Interviewer: What is the target?

Designer: It is an ArnR1-like winged helix-turn-helix domain-containing protein from Enterobacteriaceae, possibly just one domain of it.

Interviewer: The binder is an antibody Fv, and each chain is numbered sequentially.

The target sequence is MATCSINPYHGIADESKRDAIVKILALLNEEEQPESALIKHSGAGSRSEHILGELRMFGLIQPSVRDGYFALTDRGAYALNEMK

The starting design is VH: QVQLVQSGAEVKKPGSSVKVSCKASGGTFSNYVISWVRQAPGQGLEWMGGIFSKYGVANYAQKFQGRVTITADESTSTAYMELSSLRSEDTAVYYCARAQESDYNALSFFDVWGQGTLVTVSS VL: AIRMTQSPSSVSASVGDRVTITCRASQGIDKYLAWYQQKPGRAPKLLISTASTLQSGVPSRFSGGGSGRGFTLTISSLQLEDFATYYCQQYKYGLSTFGQGTKVEIK

Predicted complex (target, then binder):
């Protein structure tokens, strides 16, 4: 239990935010994506950019070597498995 | 070249608040994560929190949660740190520092630092 | 929060000495570690990122190593301008923690 904080969204009560996070992480689990695709497919409308900012700040996603694209981190993969 | 210029020194009374500014020049401000790090006299460095201005997302060290607010104004390329309910142990030099987007985390290592702002809290 | 413990707290050394500073993390941080140099009255200066990546303009006598929980900063031949305080910083998990510092003093 010492590593429960690995997923900063553990036990999140906001269902729509939780669903948006899962959609973004699942897309990146398939392949790297540009930011615009993550915003478009998150299902969170105006909340999408703030949610992306949290995912980046908390280290669940990171910039890829491909300019403008993002990749899933190992922390992000763990969070996806816990939340889906 | 990116530079960070901070507001001047302040003398404050216990129980009051202080707001320190950090103006960035050079580069694209929205791509910066601006962090705040303080250093009490003769002591080490202490990370307080940071803001990813592009997204308006801030994160704080647990010690400062509830007392510190970090904001950014993209139109002026300026970040702010406000610390409330000041005590004498808050006497320190307060630095802003840039953590550029990296391959690892948005909040990463600090490659550019402001000059520091001395905040003295005394009765 | 991840605690960072530096050792030694201080070291007295002469120009030309080899100096090694150790930083240990309370849990694994992979290579998410940076080293800073700070001189009195000055802001810290980044020396090394990602445990071992030397920053542009930093002399090659500085090197970093380690991963996981144990990290080192080495100055292979100490110069007069290297007398300063050195800090490590972990930046895994979107939070940051500094070690308490190591002061390198002239003997």
């Amino acid at each position: 239990m010492a590593t429960c904080s690995i997923n900063p969204y553990h036990g999140i009560a906001d269902e729509s935010k939780r669903d948006a996070i899962v959609k973004i992480l699942a897309l990146l689990n398939e392949e790297e994506q540009p930011e615009s695709a993550l915003i478009k497919h998150s299902g969170a409308g105006s909340r999408s950019e703030h949610i992306l900012g949290e995912l980046r700040m908390f280290g669940l996603i990171q910039p890829s070597v491909r300019d403008g694209y993002f990749a899933l981190t190992d922390r992000g993969a763990y969070a996806l498995n816990e939340m889906k | 070249q990116v530079q960070l210029v901070q507001s001047g020194a302040e003398v404050k009374k216990p129980g009051s608040s202080v707001k320190v500014s950090c103006k960035a020049s050079g580069g694209t401000f929205s791509n910066y994560v601006i962090s705040w790090v303080r250093q009490a006299p003769g002591q080490g460095l202490e990370w307080m929190g940071g803001i990813f201005s592009k997204y308006g997302v801030a994160n704080y060290a647990q010690k400062f949660q509830g007392r510190v607010t970090i904001t950014a104004d993209e139109s002026t390329s300026t970040a702010y740190m406000e610390l409330s309910s000041l005590r004498s142990e808050d006497t320190a030099v307060y630095y802003c520092a840039r953590a550029q987007e990296s391959d690892y985390n948005a909040l990463s290592f600090f490659d550019v630092w402001g000059q520091g702002t001395l905040v003295t809290v005394s009765s | 929060a991840i605690r960072m413990t530096q050792s030694p707290s201080s070291v007295s050394a002469s120009v030309g000495d080899r100096v090694t500073i150790t930083c240990r993390a309370s849990q694994g941080i992979d290579k998410y570690l940076a080293w800073y140099q700070q001189k009195p009255g000055r802001a810290p200066k980044l020396l090394i990122s990602t445990a071992s990546t030397l920053q542009s303009g930093v002399p090659s006598r500085f090197s970093g190593g380690g991963s996981g929980r144990g990290f080192t900063l080495t100055i292979s031949s100490l110069q007069l301008e290297d007398f300063a305080t050195y800090y490590c910083q972990q930046y895994k998990y979107g939070l940051s923690t500094f070690g308490q510092g190591t002061k390198v003093e002239i003997k």

Where does it sit?

Designer: Mainly on the target helix running through Glu49 to Phe58, with target Glu35 and Arg75 also involved. All structures and outcomes here come from computation, and none from measurement.

Interviewer: The first step puts histidine in place of heavy-chain Val57, in CDR-H2. What happens?

Designer: Predicted affinity falls sharply. Valine rests against target His50, Gly53, Glu54 and Met57, whereas the variant cannot be placed reliably. A polar ring may suit that patch poorly.

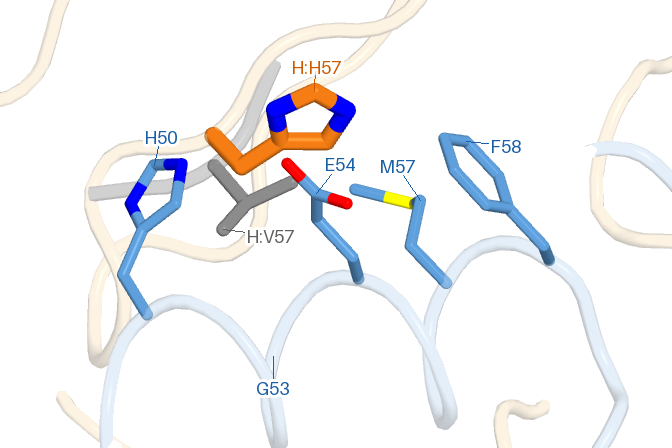
Histidine (orange) in place of heavy-chain Val57 (gray), overlaid on the earlier pose, with target residues including Gly53 and Met57 in blue. Dashes in these pictures mark polar contacts in a single prediction; the text follows the consensus of the predictions, so the two can differ.

Interviewer: And glutamine in place of heavy-chain Tyr55, in the same loop?

Designer: That ranks far lower. Tyrosine hydrogen-bonds to target Glu35 and Arg56 while covering Glu49 and Gly53. Glutamine yields no trustworthy pose; it can form hydrogen bonds, but perhaps cannot replace the ring's broad surface.

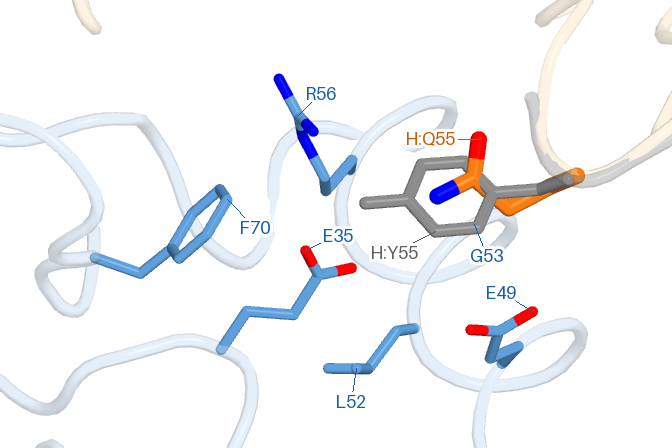
Glutamine in place of heavy-chain Tyr55, overlaid on the earlier pose near target Glu35 and Arg56.

Interviewer: What about proline in place of light-chain Tyr93, in CDR-L3?

Designer: It is predicted to stabilize the complex and is carried forward. Tyrosine touches target Arg75 and makes a backbone hydrogen bond with it; proline lies against target Gly59 instead. Stiffening the loop may outweigh the lost bond.

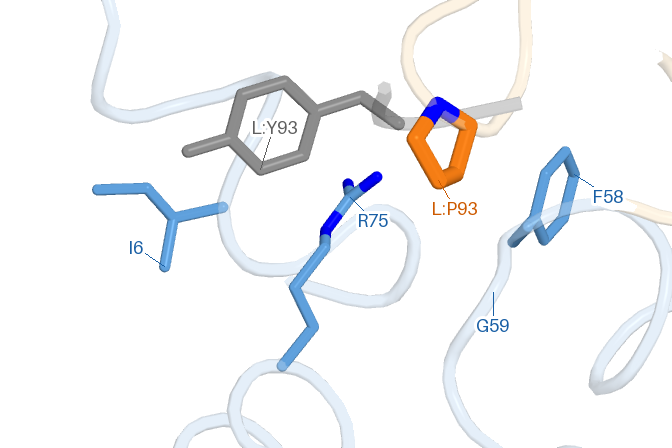
Proline in place of light-chain Tyr93, with target Gly59 and Arg75.

Interviewer: Next, leucine in place of heavy-chain Val57, with tryptophan in place of heavy-chain Leu107 in CDR-H3?

Designer: The pair ranks lower than the best design so far. Leucine keeps valine's contacts, and tryptophan meets target Met57 more fully. However, the pose shifts: heavy-chain Tyr55 reaches target Leu52 and heavy-chain Asn105 bonds to the Met57 backbone, while heavy-chain Val33 loses Met57. Neither substitution can be blamed individually.

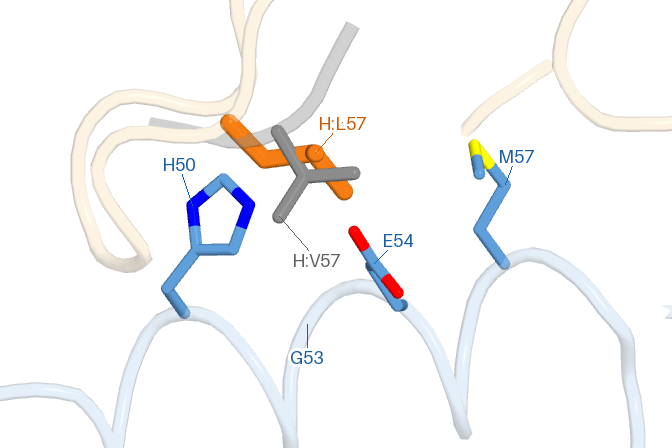
Leucine in place of heavy-chain Val57, with target His50, Gly53, Glu54 and Met57.

Interviewer: How does methionine in place of heavy-chain Lys54, in CDR-H2, fare?

Designer: Predicted affinity decreases steeply. Lysine forms a salt bridge with target Glu35, and the uncharged replacement leaves the pose uncertain. That bridge seems to outweigh any repulsion from nearby target Arg56.

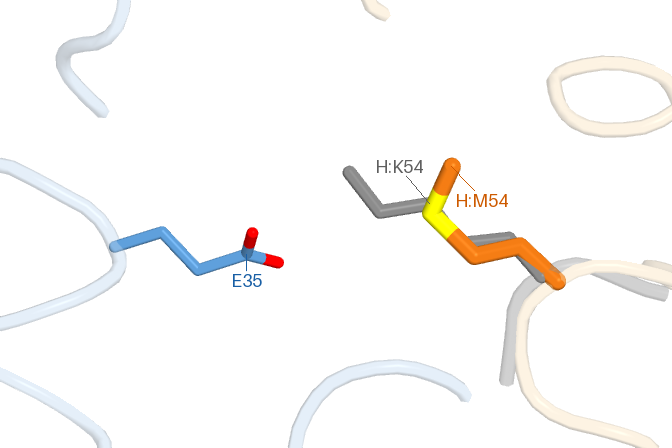
Methionine in place of heavy-chain Lys54, overlaid on the earlier pose beside target Glu35.

Interviewer: Suppose the heavy chain takes phenylalanine in place of Val57 and tryptophan in place of Asn59?

Designer: Together they are predicted to destabilize the complex greatly. Valine sits on the target helix and asparagine only grazes target Met57 and Phe58. No dependable pose emerges; two large rings might crowd each other, but their effects are not separated.

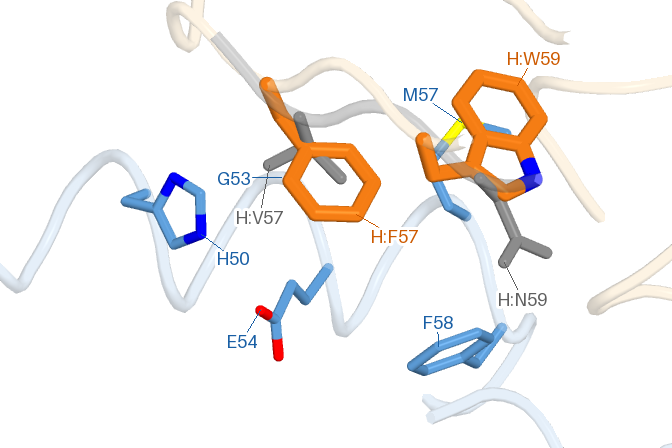
Phenylalanine and tryptophan in place of heavy-chain Val57 and Asn59, with target Met57 and Phe58.

Interviewer: And aspartate in place of heavy-chain Ala106, in CDR-H3?

Designer: Predicted affinity falls. Alanine just brushes target Arg56 and Met57, while aspartate presses against Arg56 and forms a salt bridge. The contacts do not explain the decline, though stripping water from a carboxylate can cost more than a bridge repays.

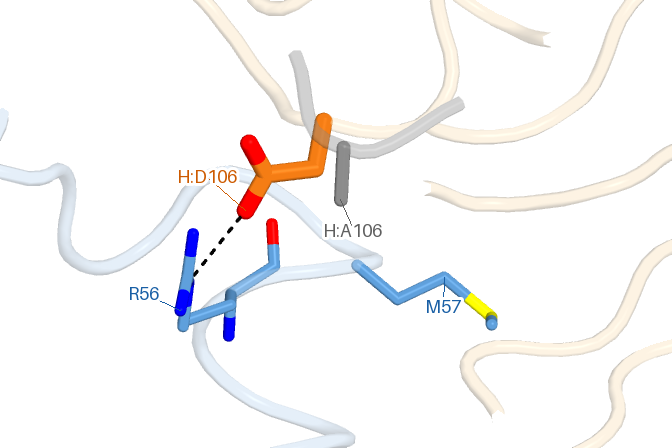
Aspartate in place of heavy-chain Ala106, with target Arg56 and Met57.

Interviewer: What of isoleucine in place of both heavy-chain Lys54 and Val57?

Designer: This ranks much lower, and its placement is unreliable. Isoleucine resembles the valine lying on the target helix, but cannot supply lysine's bridge to target Glu35. The lost charge could suffice, as methionine suggests.

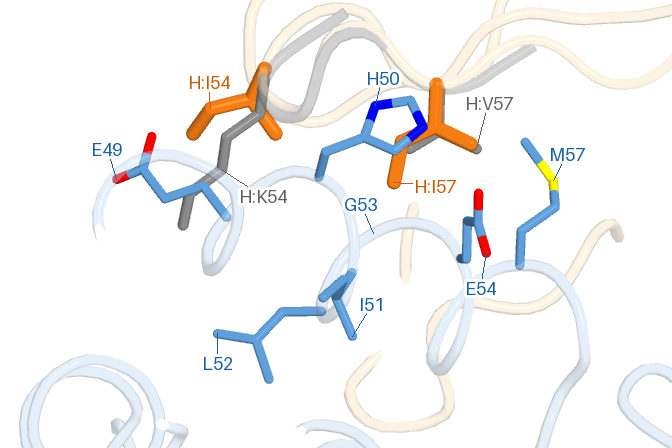
Isoleucine in place of heavy-chain Lys54 and Val57, overlaid on the earlier pose near target His50, Glu54 and Met57.

Interviewer: And isoleucine in place of heavy-chain Glu101, in CDR-H3?

Designer: Predicted affinity decreases. In the best design so far, glutamate makes a salt bridge with target Arg56 and leans on Pro63. Isoleucine hardly reaches either, so a well-placed acid appears useful here.

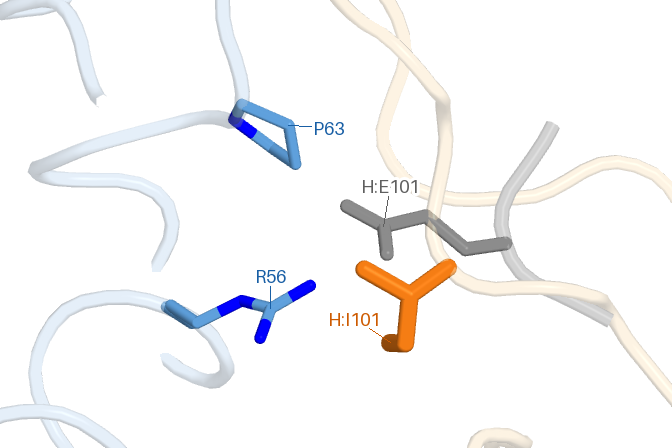
Isoleucine in place of heavy-chain Glu101, with target Arg56 and Pro63.

Interviewer: Now aspartate in place of heavy-chain Phe52 and histidine in place of heavy-chain Tyr55, both in CDR-H2?

Designer: The combination is predicted to destabilize the complex. Phenylalanine lies against target Arg56; aspartate keeps that contact, adds a salt bridge and reaches target Met57. Histidine retains the bond to target Glu35 but loses Arg56. The pose moves, bringing heavy-chain Ala106 against Arg56. The new bridge seemingly cannot make up for the two original rings.

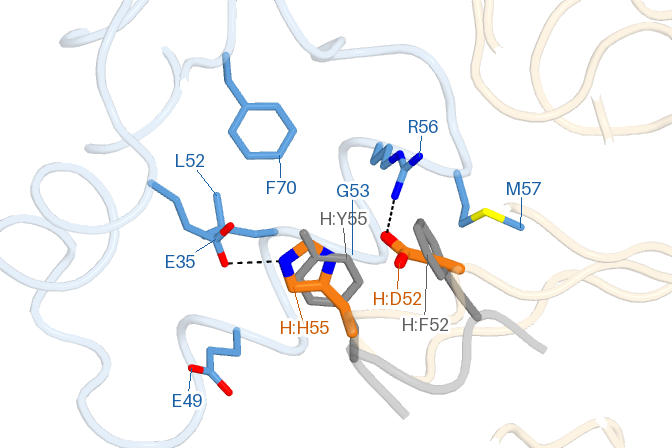
Aspartate and histidine in place of heavy-chain Phe52 and Tyr55, with target Glu35, Arg56 and Met57.

Interviewer: What follows from arginine in place of heavy-chain Val57 and valine in place of heavy-chain Asn59?

Designer: Predicted affinity falls a long way. Valine's seat on the target helix and asparagine's light touch give way to an unresolved pose. A charge beside target Met57 may be unwelcome, although either substitution could be responsible.

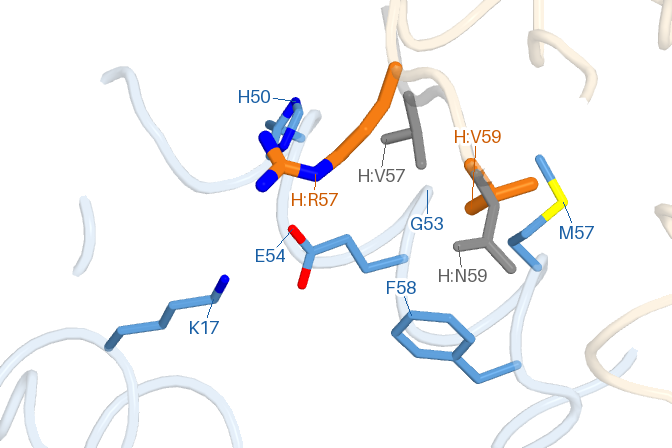
Arginine and valine in place of heavy-chain Val57 and Asn59, overlaid on the earlier pose near target Glu54, Met57 and Phe58.

Interviewer: How about leucine in place of heavy-chain Val33, in CDR-H1, with isoleucine in place of heavy-chain Leu107?

Designer: They rank lower. The new isoleucine and heavy-chain Asn59 both move against target Met57, but position 33 loses its hold on that residue. The earlier tryptophan 107 variant also loses this contact, hinting that it matters.

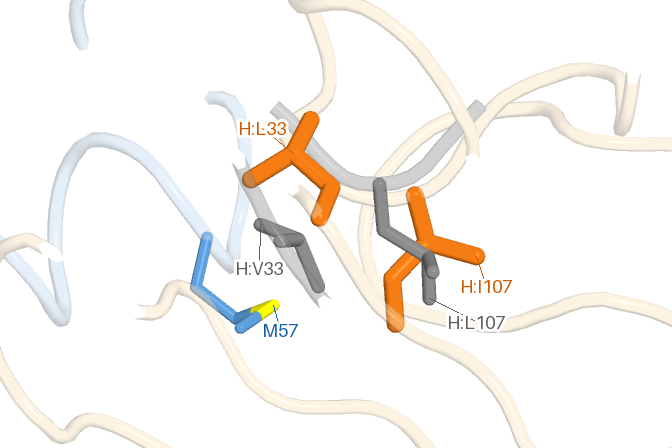
Leucine and isoleucine in place of heavy-chain Val33 and Leu107, with target Met57.

Interviewer: And glutamate in place of heavy-chain Tyr55?

Designer: A large decrease in affinity is predicted, with no credible pose. Tyrosine's ring and hydrogen bonds are gone, and an acid would face target Glu35 and Glu49. Since neutral glutamine also fares badly, repulsion is probably only part of the reason.

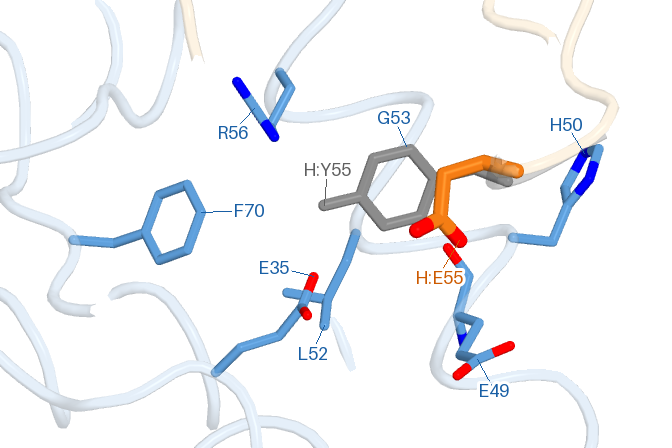
Glutamate in place of heavy-chain Tyr55, overlaid on the earlier pose near target Glu35, Glu49 and Arg56.

Interviewer: What about aspartate in place of heavy-chain Gly56, with phenylalanine in place of heavy-chain Val57?

Designer: Predicted affinity rises, and both join the best design so far. Glycine scarcely meets target His50, whereas aspartate gains a backbone hydrogen bond with it. Phenylalanine covers valine's four partners. Heavy-chain Tyr55 also reaches target Leu52, and light-chain Pro93 reaches target Phe58. So a large ring can fit at 57, though the credit belongs to the pair.

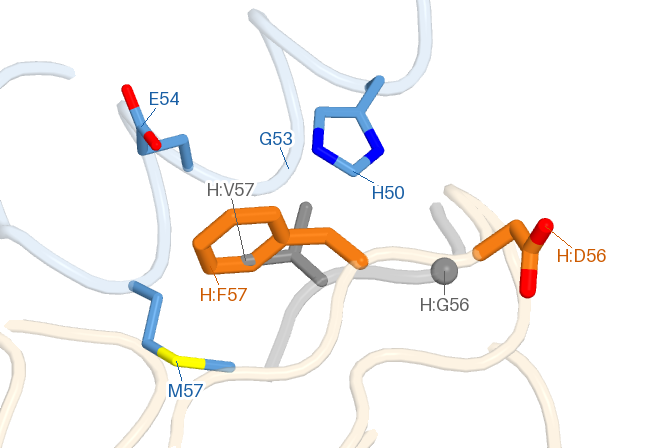
Aspartate and phenylalanine in place of heavy-chain Gly56 and Val57, with target His50, Gly53, Glu54 and Met57.

Interviewer: Then glycine in place of heavy-chain Tyr104, in CDR-H3, and serine in place of light-chain Tyr32, in CDR-L1?

Designer: Predicted affinity increases, so both are kept. Tyr104 only skims target Gly59 and Arg75, while glycine makes a backbone hydrogen bond with target Gln62. Neither residue at light-chain 32 touches the target consistently. Heavy-chain Asn59 settles against target Phe58, and heavy-chain Ala106 loses a backbone bond to target Arg56. Less bulk may let the loops resettle, but neither substitution is isolated.

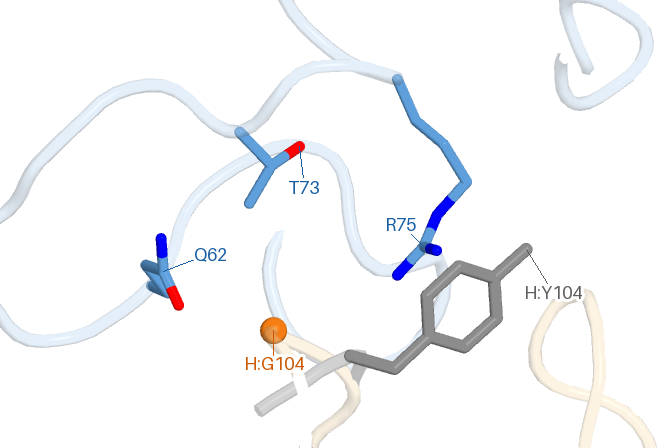
Glycine in place of heavy-chain Tyr104, with target Gln62, Thr73 and Arg75.

Interviewer: And leucine in place of heavy-chain Tyr55, with tryptophan in place of heavy-chain Ala106?

Designer: That ranks far below the best design so far, without a dependable pose. Leucine cannot make tyrosine's hydrogen bonds to target Glu35 and Arg56, and tryptophan adds bulk where alanine lightly meets target Arg56 and Met57. Either could contribute.

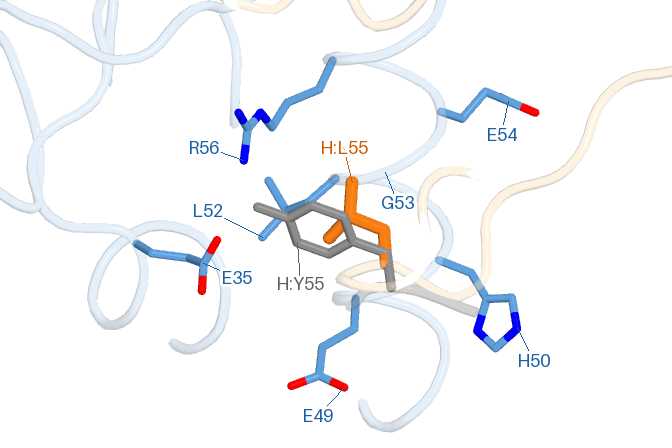
Leucine in place of heavy-chain Tyr55, overlaid on the earlier pose near target Glu35, Leu52 and Arg56.

Interviewer: Which design comes out best overall?

Designer: The one with heavy-chain Asp56, Phe57 and Gly104 and light-chain Ser32 and Pro93. It ranks far higher than the start, with a confidently predicted interface.

Its sequence is VH: QVQLVQSGAEVKKPGSSVKVSCKASGGTFSNYVISWVRQAPGQGLEWMGGIFSKYDFANYAQKFQGRVTITADESTSTAYMELSSLRSEDTAVYYCARAQESDGNALSFFDVWGQGTLVTVSS VL: AIRMTQSPSSVSASVGDRVTITCRASQGIDKSLAWYQQKPGRAPKLLISTASTLQSGVPSRFSGGGSGRGFTLTISSLQLEDFATYYCQQYKPGLSTFGQGTKVEIK

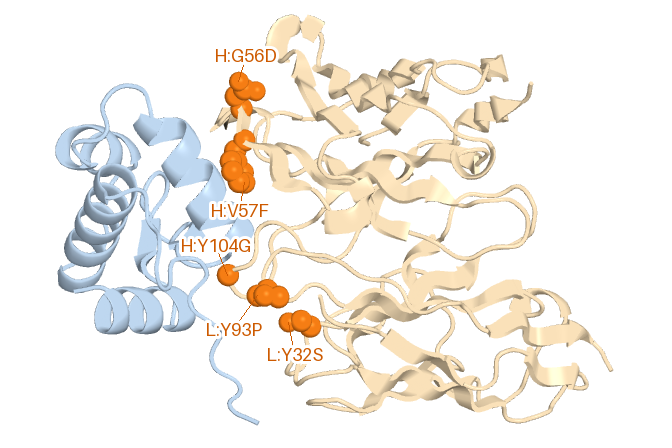
The final complex, with the target pale blue, the binder pale orange and the changed side chains as orange spheres.

Interviewer: So what does this target want from a binder?

Designer: The predictions favor heavy-chain Lys54 for a positive charge opposite target Glu35, and heavy-chain Tyr55 for a hydrogen-bonding ring spanning Glu35 and Arg56. Around target Arg56, they favor the acid of heavy-chain Glu101 and the ring of heavy-chain Phe52. Target Met57 suits nonpolar partners: a compact heavy-chain Val33, and Phe57 paired with Asp56. Light-chain Pro93 is favored too, as is heavy-chain Gly104 together with light-chain Ser32.

They argue against replacing heavy-chain Tyr55, neutralizing heavy-chain Lys54 or Glu101, or putting histidine or arginine at heavy-chain 57. Nor do they reward extra salt bridges to target Arg56: both designs that gain one rank lower.